# Shaping a nanobody interface against N(4)-acetylcytidine amidohydrolase

The target, N(4)-acetylcytidine amidohydrolase from Pasteurella multocida: MDSNKITFFTRFEQDILAGRKTITIRDKSESSFQPNQILAVYTNETDRFFANIKVLSVTPIHFEALSEAHAQQENMTLPELRQVIKEIYPQEDCFWVIAFELVD

The starting nanobody (VHH): QVQLVESGGGLVQAGGSLRLSCAASGFTFRFYSMAWFRRAPGKEREFVAYIDDIGDYTEYTDSVKGRFTISRDHAKNTVSLQMNSLRPEDTAVYYCAKNSPRYSRPEWYWGQGTRVTVSA

In silico complex, binder last:
Amino acid sequence: MDSNKITFFTRFEQDILAGRKTITIRDKSESSFQPNQILAVYTNETDRFFANIKVLSVTPIHFEALSEAHAQQENMTLPELRQVIKEIYPQEDCFWVIAFELVD
Amino acid sequence: QVQLVESGGGLVQAGGSLRLSCAASGFTFRFYSMAWFRRAPGKEREFVAYIDDIGDYTEYTDSVKGRFTISRDHAKNTVSLQMNSLRPEDTAVYYCAKNSPRYSRPEWYWGQGTRVTVSA
């Protein structure tokens, strides 16, 4: 079912390429990736390919358990992360942390 | 509620300049990419200019390169389009747009637009 494609906002491209960003927080529609799956990475805004990543884990998390570590991965404060997640996923309280590493 | 309010349109002679502005509210502005689109009379809306969330990366449609400059101001939550060397074919309603991060397909949200008319 799930494609081998994932998108990130362009602001994360350099962080991903540098290995500074190693997780992403997604809703149920992107919760079916499997460990060791290879994903082709595109920019969300312009659908431009920029990397391949390998999924390391997919772990559920409740909104209330979001942490400063998660926010740091997003280049945000925790209040900012909570606000952006509610803007993207206004109806959701359960999310999935996808851990990954850059491959090639 | 997401709101994008464009201003700065008007009538200008060919060769002239206009600066469009877009006031954004209802979302955390500095985390989203922004764009301008336009719709000429009798035509479909087309992409004009893009700026990423940081403001470091920009793209332009070929017909406006070198004449238009997109910029953003995170303190004021505004996106601007400086339009120089205007031509009659630039006549259109110009729309500010915000990226909608639906991951299966990207979507743009846009405002009501501001009309630009370039006379010969």
């Amino acid at each position: 079912m799930d494609s081998n494609k994932i998108t990130f906002f362009t602001r994360f491209e350099q962080d991903i390429l540098a290995g500074r960003k190693t997780i992403t927080i997604r809703d149920k529609s992107e919760s079916s990736f499997q460990p060791n799956q290879i994903l082709a990475v595109y920019t969300n805004e312009t659908d431009r390919f920029f990397a391949n990543i390998k999924v390391l884990s997919v772990t559920p998390i409740h909104f209330e358990a979001l942490s400063e570590a998660h926010a740091q991965q997003e280049n945000m404060t925790l209040p900012e992360l909570r606000q952006v997640i509610k803007e993207i996923y206004p109806q959701e309280d359960c999310f999935w942390v996808i851990a990954f590493e850059l491959v090639d | 509620q997401v709101q994008l309010v464009e201003s700065g349109g008007g009538l200008v002679q060919a060769g002239g300049s206009l600066r469009l502005s877009c006031a954004a509210s209802g979302f955390t502005f500095r985390f989203y990419s922004m764009a301008w689109f336009r719709r000429a009379p009798g035509k479909e809306r087309e992409f004009v200019a893009y700026i990423d969330d940081i403001g470091d990366y920009t793209e332009y449609t070929d017909s406006v390169k070198g004449r238009f400059t997109i910029s953003r101001d995170h303190a004021k939550n505004t996106v601007s389009l400086q339009m120089n060397s205007l031509r009659p074919e630039d006549t259109a309603v110009y729309y500010c747009a915000k990226n909608s991060p639906r991951y299966s397909r990207p979507e743009w949200y846009w405002g009501q637009g501001t009309r630009v008319t370039v006379s010969a």

The site on the target included a helical face bearing Glu80, Gln83, Val84, Glu87 and Ile88, the stretch from Thr7 to Phe12, strand residue Arg26, and loops carrying Asp27, Asn44 to Thr46, Met76, Tyr89 and Glu92. Numbering is sequential along each chain and follows no antibody scheme.

All structures and effects on binding came from computational prediction, and none was measured. Each variant was made from, and compared with, the best design so far, called the reference.

## CDR3 beside the target's Ile88 and Tyr89

Y103L replaced a binder tyrosine that rested against the target's Arg26, Glu30 and Tyr89. Predicted binding was essentially unchanged, and the starting design remained the reference. The nanobody shifted, leaving leucine against target Met1 and forming hydrogen bonds elsewhere to target Asn44 and Glu45. These may have offset the lost aromatic packing.

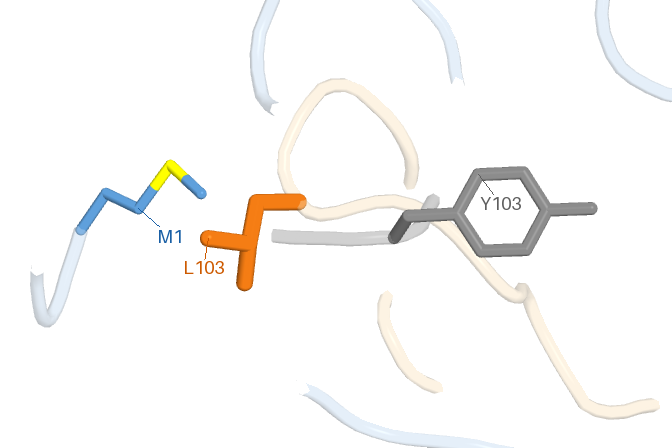
Y103L near target Met1, with the old binder overlaid on the new pose, the old side chain gray, the new one orange and target residues blue. Here and below, any dashes link polar atoms that lie close in one sampled model; only those that persist from model to model count as bonds in the text.

P101Y exchanged a binder proline that lay against target Ile88. The edit was computed to be favorable and was carried forward. Tyrosine touched both Ile88 and Phe9 of the target, while binder Arg102 gained a hydrogen bond to the Ile88 backbone and binder Tyr103 reached target Thr7. Release from proline's backbone constraint may have mattered more than the added ring.

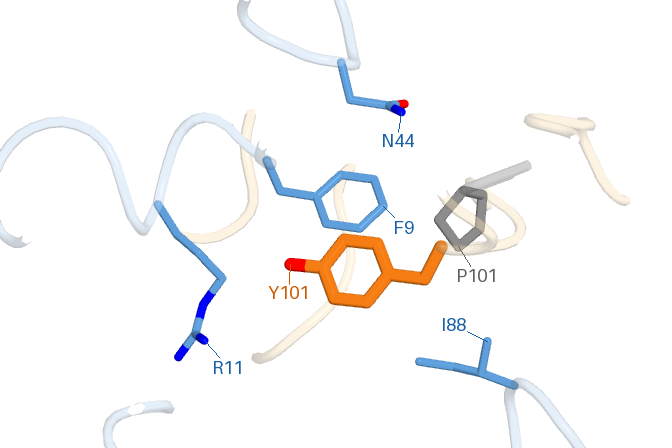
P101Y with target Phe9, Arg11, Asn44 and Ile88.

## CDR2 and CDR1 near the target's Arg11 and Glu80

Y57R altered a CDR2 tyrosine that had no consistent partner on the target. The variant was predicted to bind about as well as the reference and was set aside. Arginine formed a salt bridge with target Glu13 and a hydrogen bond to the backbone of target Thr10. It also approached target Arg48, whose positive charge may have cancelled the benefit.

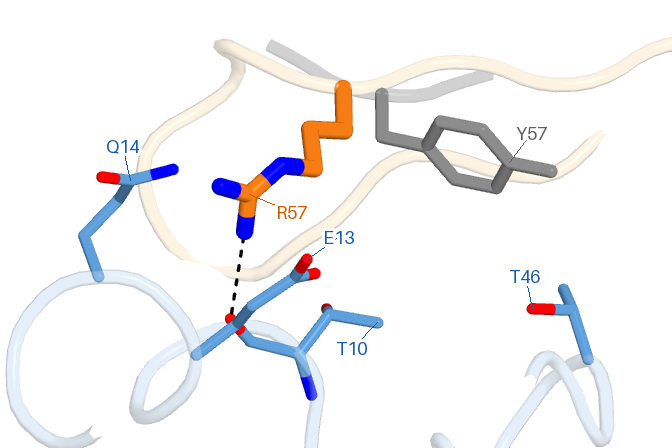
Y57R with target Thr10, Glu13, Gln14 and Thr46.

In CDR2, Asp53 leaned on target Arg11 and formed a salt bridge with it. The edit D53S was computed to be neutral, so aspartate stayed. Serine hydrogen-bonded to the same arginine, suggesting that an uncharged polar group could stand in for the ion pair.

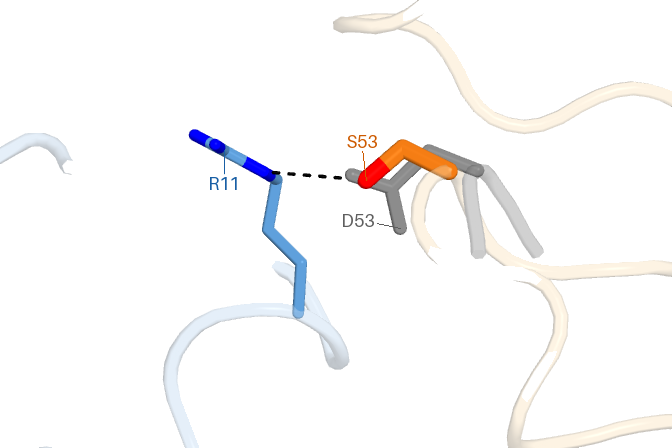
D53S beside target Arg11.

R30H changed the CDR1 arginine that formed a salt bridge with target Glu80. Predicted binding hardly moved, and the reference was retained. Histidine only grazed Glu80, while binder Pro106 gained contact with target Asn44. The bridge may have been worth little, as is common where water competes for surface charges.

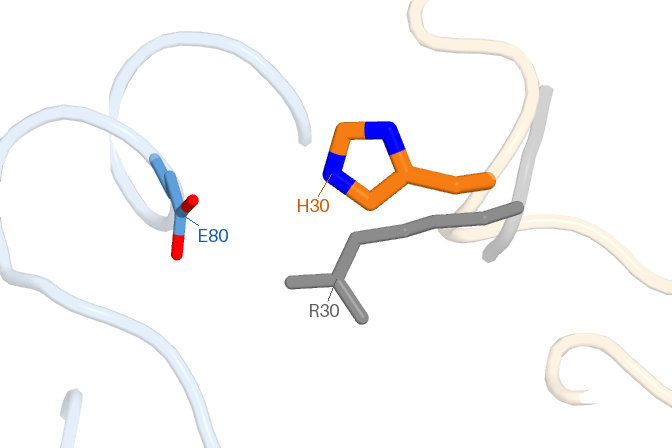
R30H beside target Glu80.

Next along CDR1, F31M replaced a ring seated against the target's Met76, Glu80 and Val84. This variant was predicted to bind slightly more weakly and was dropped. Methionine touched the same residues, so the contacts did not explain the difference. A flexible chain may simply cost more to hold in place than a flat ring.

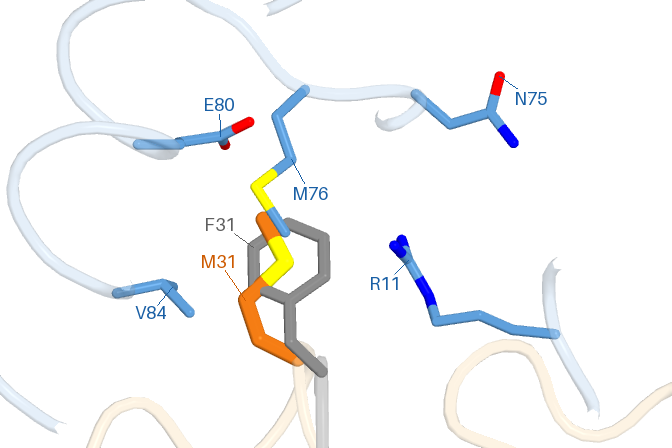
F31M with target Arg11, Asn75, Met76, Glu80 and Val84.

D53Q returned to the binder aspartate paired with target Arg11. The computed effect was negligible, and the edit was not kept. Glutamine lay along Arg11 and hydrogen-bonded to its backbone. Together with serine, it suggested that several polar side chains could serve here, with or without a charge.

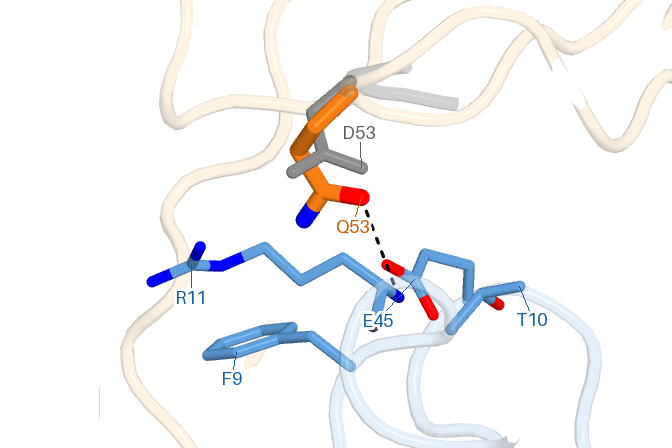
D53Q with target Phe9, Thr10, Arg11 and Glu45.

## The loops facing the target's Phe9 and Thr10

Y101G removed the CDR3 side chain that contacted target Phe9 and Ile88. The variant was predicted to bind more tightly and became the reference. Glycine made only faint contact with those residues, and binder Arg102 lost a salt bridge to target Glu92. However, binder Thr28 and Phe31 now reached target Gln83, and binder Glu59 met target Thr46. A small, flexible residue probably let the surrounding loops settle better, which would also fit tyrosine's earlier advantage over rigid proline.

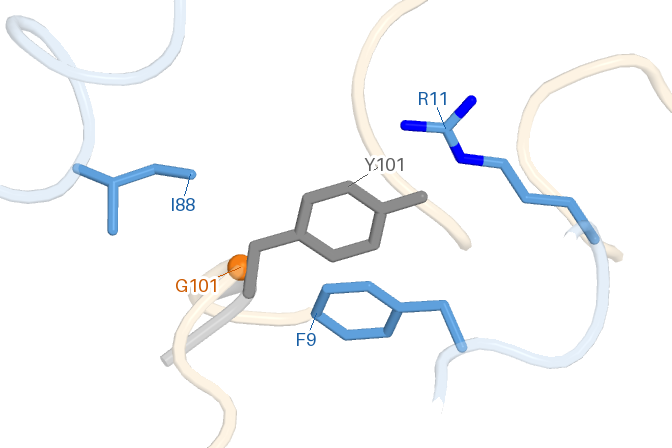
Y101G with target Phe9, Arg11 and Ile88.

Y57R was then made in this new background, where the binder's tyrosine touched target Thr10 and hydrogen-bonded to target Arg48. It was again computed to be neutral and was not adopted. Arginine kept the Thr10 contact and paired with target Glu13, but sat close to Arg48. Attraction and repulsion appeared to balance on this patch of mixed charge.

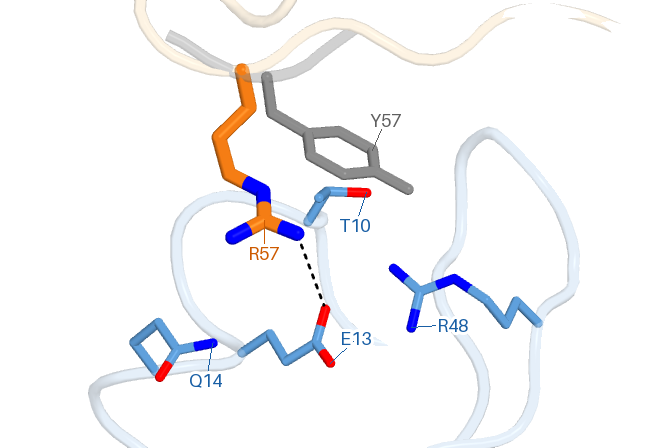
Y57R with target Thr10, Glu13, Gln14 and Arg48.

## CDR1 at the target's Gln83 and Glu87

T28H replaced a CDR1 threonine that hydrogen-bonded to target Gln83 and Glu87, with its backbone also bonding to Glu87. The edit was computed to be favorable and joined Gly101 in the reference. Histidine preserved those bonds and added packing against the target's Gln83, Val84 and Glu87. Elsewhere, binder Arg102 gained a salt bridge to target Asp27. The imidazole ring probably suited this helix because it covered more surface while still satisfying the polar side chains.

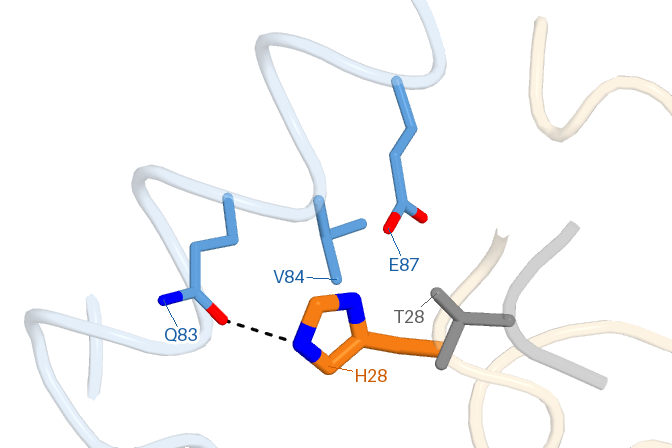
T28H with target Gln83, Val84 and Glu87.

## CDR3 around the target's Phe9

G101Y put tyrosine back where the binder's glycine only brushed target Phe9 and Ile88. Binding was predicted to be weaker, so glycine stayed. The ring contacted the target's Phe9, Arg11, Phe12 and Ile88 and hydrogen-bonded to Arg11. Meanwhile, CDR1 lost packing against target Glu87 and Ile88, along with its salt bridge to Glu80. The local gains seemed to come at the expense of the neighboring loop's fit.

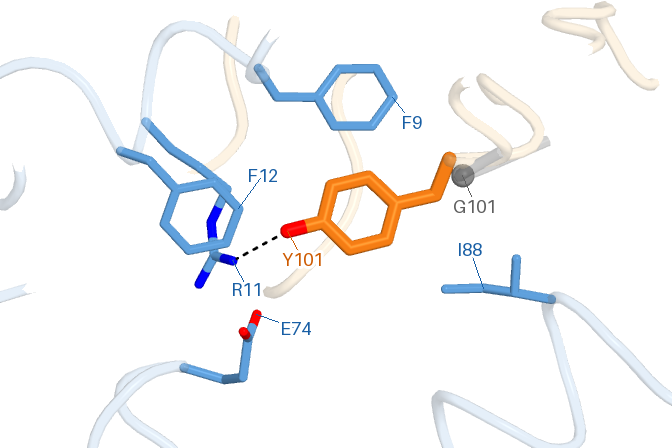
G101Y with target Phe9, Arg11, Phe12, Glu74 and Ile88.

G101I placed a branched hydrophobic side chain at the same lightly engaged position. It was computed to be strongly unfavorable and was discarded. Isoleucine met target Phe9 and Ile88, but binder His28 lost its packing with target Val84, as did binder Tyr32 with Ile88. Branching next to the backbone may have both stiffened CDR3 and crowded CDR1 away from the helix.

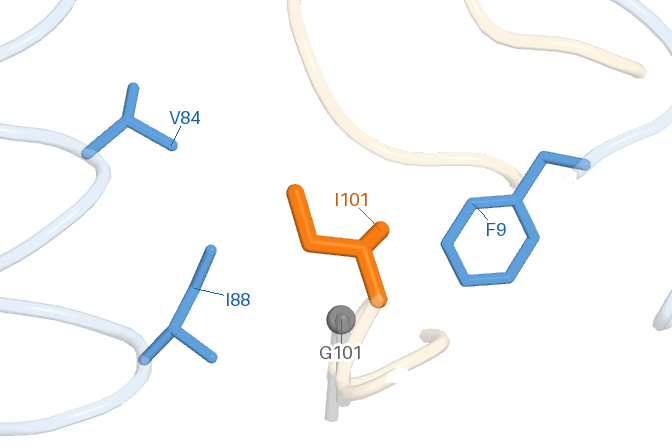
G101I with target Phe9, Val84 and Ile88.

Y103W enlarged a CDR3 residue that by now lay against the target's Thr7, Phe8, Phe9, Arg26 and Asn44, with a backbone hydrogen bond to Asn44. The variant was predicted to bind far more weakly, and tyrosine was retained. Tryptophan contacted target Phe9, Ile25, Arg26 and Tyr89, and its backbone bonded to target Thr7, Asn44 and Tyr89. Yet binder His28 parted from target Val84, and binder Arg102 lost its bridge to target Glu92, which had re-formed in the reference. Accommodating the larger ring probably disturbed more than the added bonds could repay.

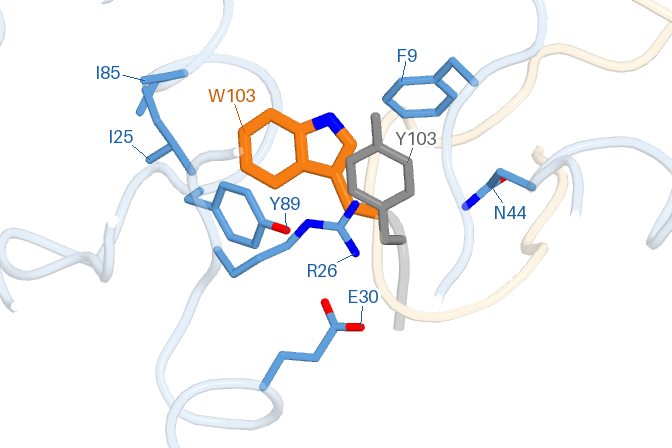
Y103W with target Phe9, Ile25, Arg26, Glu30, Asn44, Ile85 and Tyr89.

## CDR1 along the target's helix

Y32I replaced a CDR1 tyrosine that hydrogen-bonded to target Glu87 and rested on target Ile88. The edit was computed to be highly unfavorable and was rejected. No reliable bound arrangement emerged, so the new contacts could not be read. Isoleucine lacks both the hydroxyl and the reach of tyrosine, and either loss could have mattered.

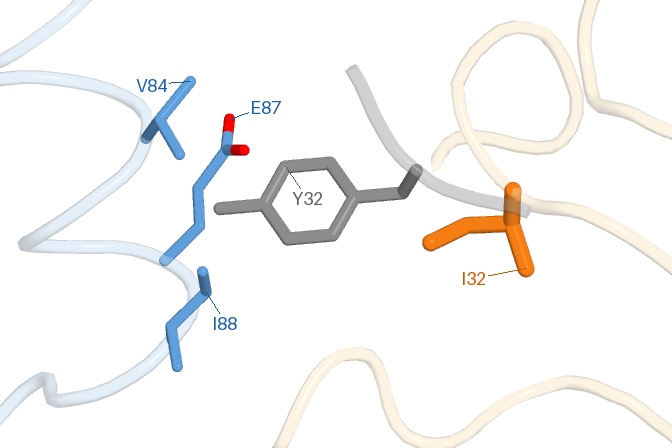
Y32I with target Val84, Glu87 and Ile88.

H28Y exchanged the binder histidine that covered target Gln83, Val84 and Glu87 and hydrogen-bonded to Gln83 and Glu87. Predicted binding stayed level, leaving the reference in place. Tyrosine moved its side-chain hydrogen bond to target Glu80 while keeping the Gln83 and Val84 packing and the backbone bond to Glu87. Either polar ring appeared to fit this surface.

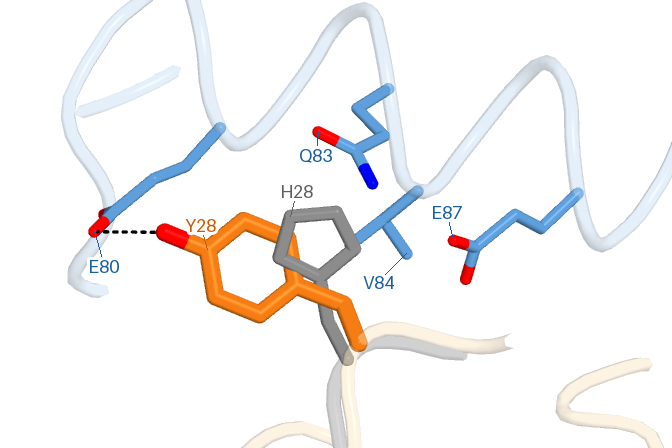
H28Y with target Glu80, Gln83, Val84 and Glu87.

## The whole interface

The best design carried T28H+P101G relative to the start. It was predicted to bind far more tightly than the starting nanobody, although its interface was modelled with only moderate confidence.

Its sequence: QVQLVESGGGLVQAGGSLRLSCAASGFHFRFYSMAWFRRAPGKEREFVAYIDDIGDYTEYTDSVKGRFTISRDHAKNTVSLQMNSLRPEDTAVYYCAKNSGRYSRPEWYWGQGTRVTVSA

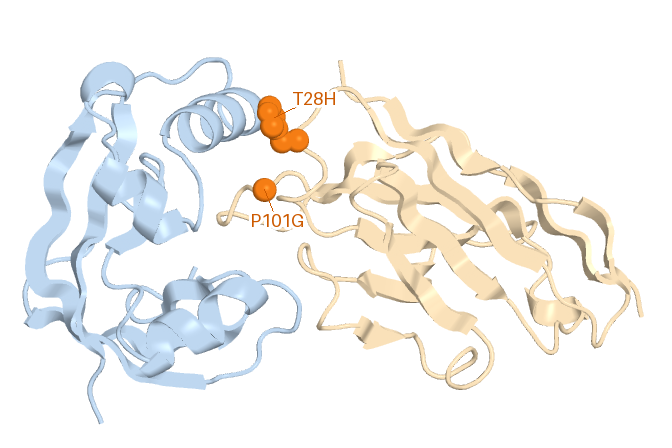
The final complex, with the target pale blue, the binder pale orange and the positions changed by T28H+P101G as orange spheres.

The predictions favored a binder whose CDR1 lay closely along the target's helix. That meant a polar ring, histidine or tyrosine, at binder position 28, a slight preference for phenylalanine over methionine at 31, and tyrosine at 32 to meet target Glu87 and Ile88. In CDR3 they favored glycine at 101, followed by Arg102, never itself edited, pairing with target Asp27 and Glu92, and Tyr103 against target Phe9 and Arg26. Leucine matched Tyr103 only in a shifted pose of the starting design and was not retested.

Binder positions 30, 53 and 57 tolerated the polar replacements tried, and adding or removing salt bridges there made little computed difference. The predictions argued against proline or bulky side chains at 101, tryptophan at 103 and isoleucine at 32. Extra contact in CDR3 was disfavored when it came with a poorer fit of CDR1 on the helix.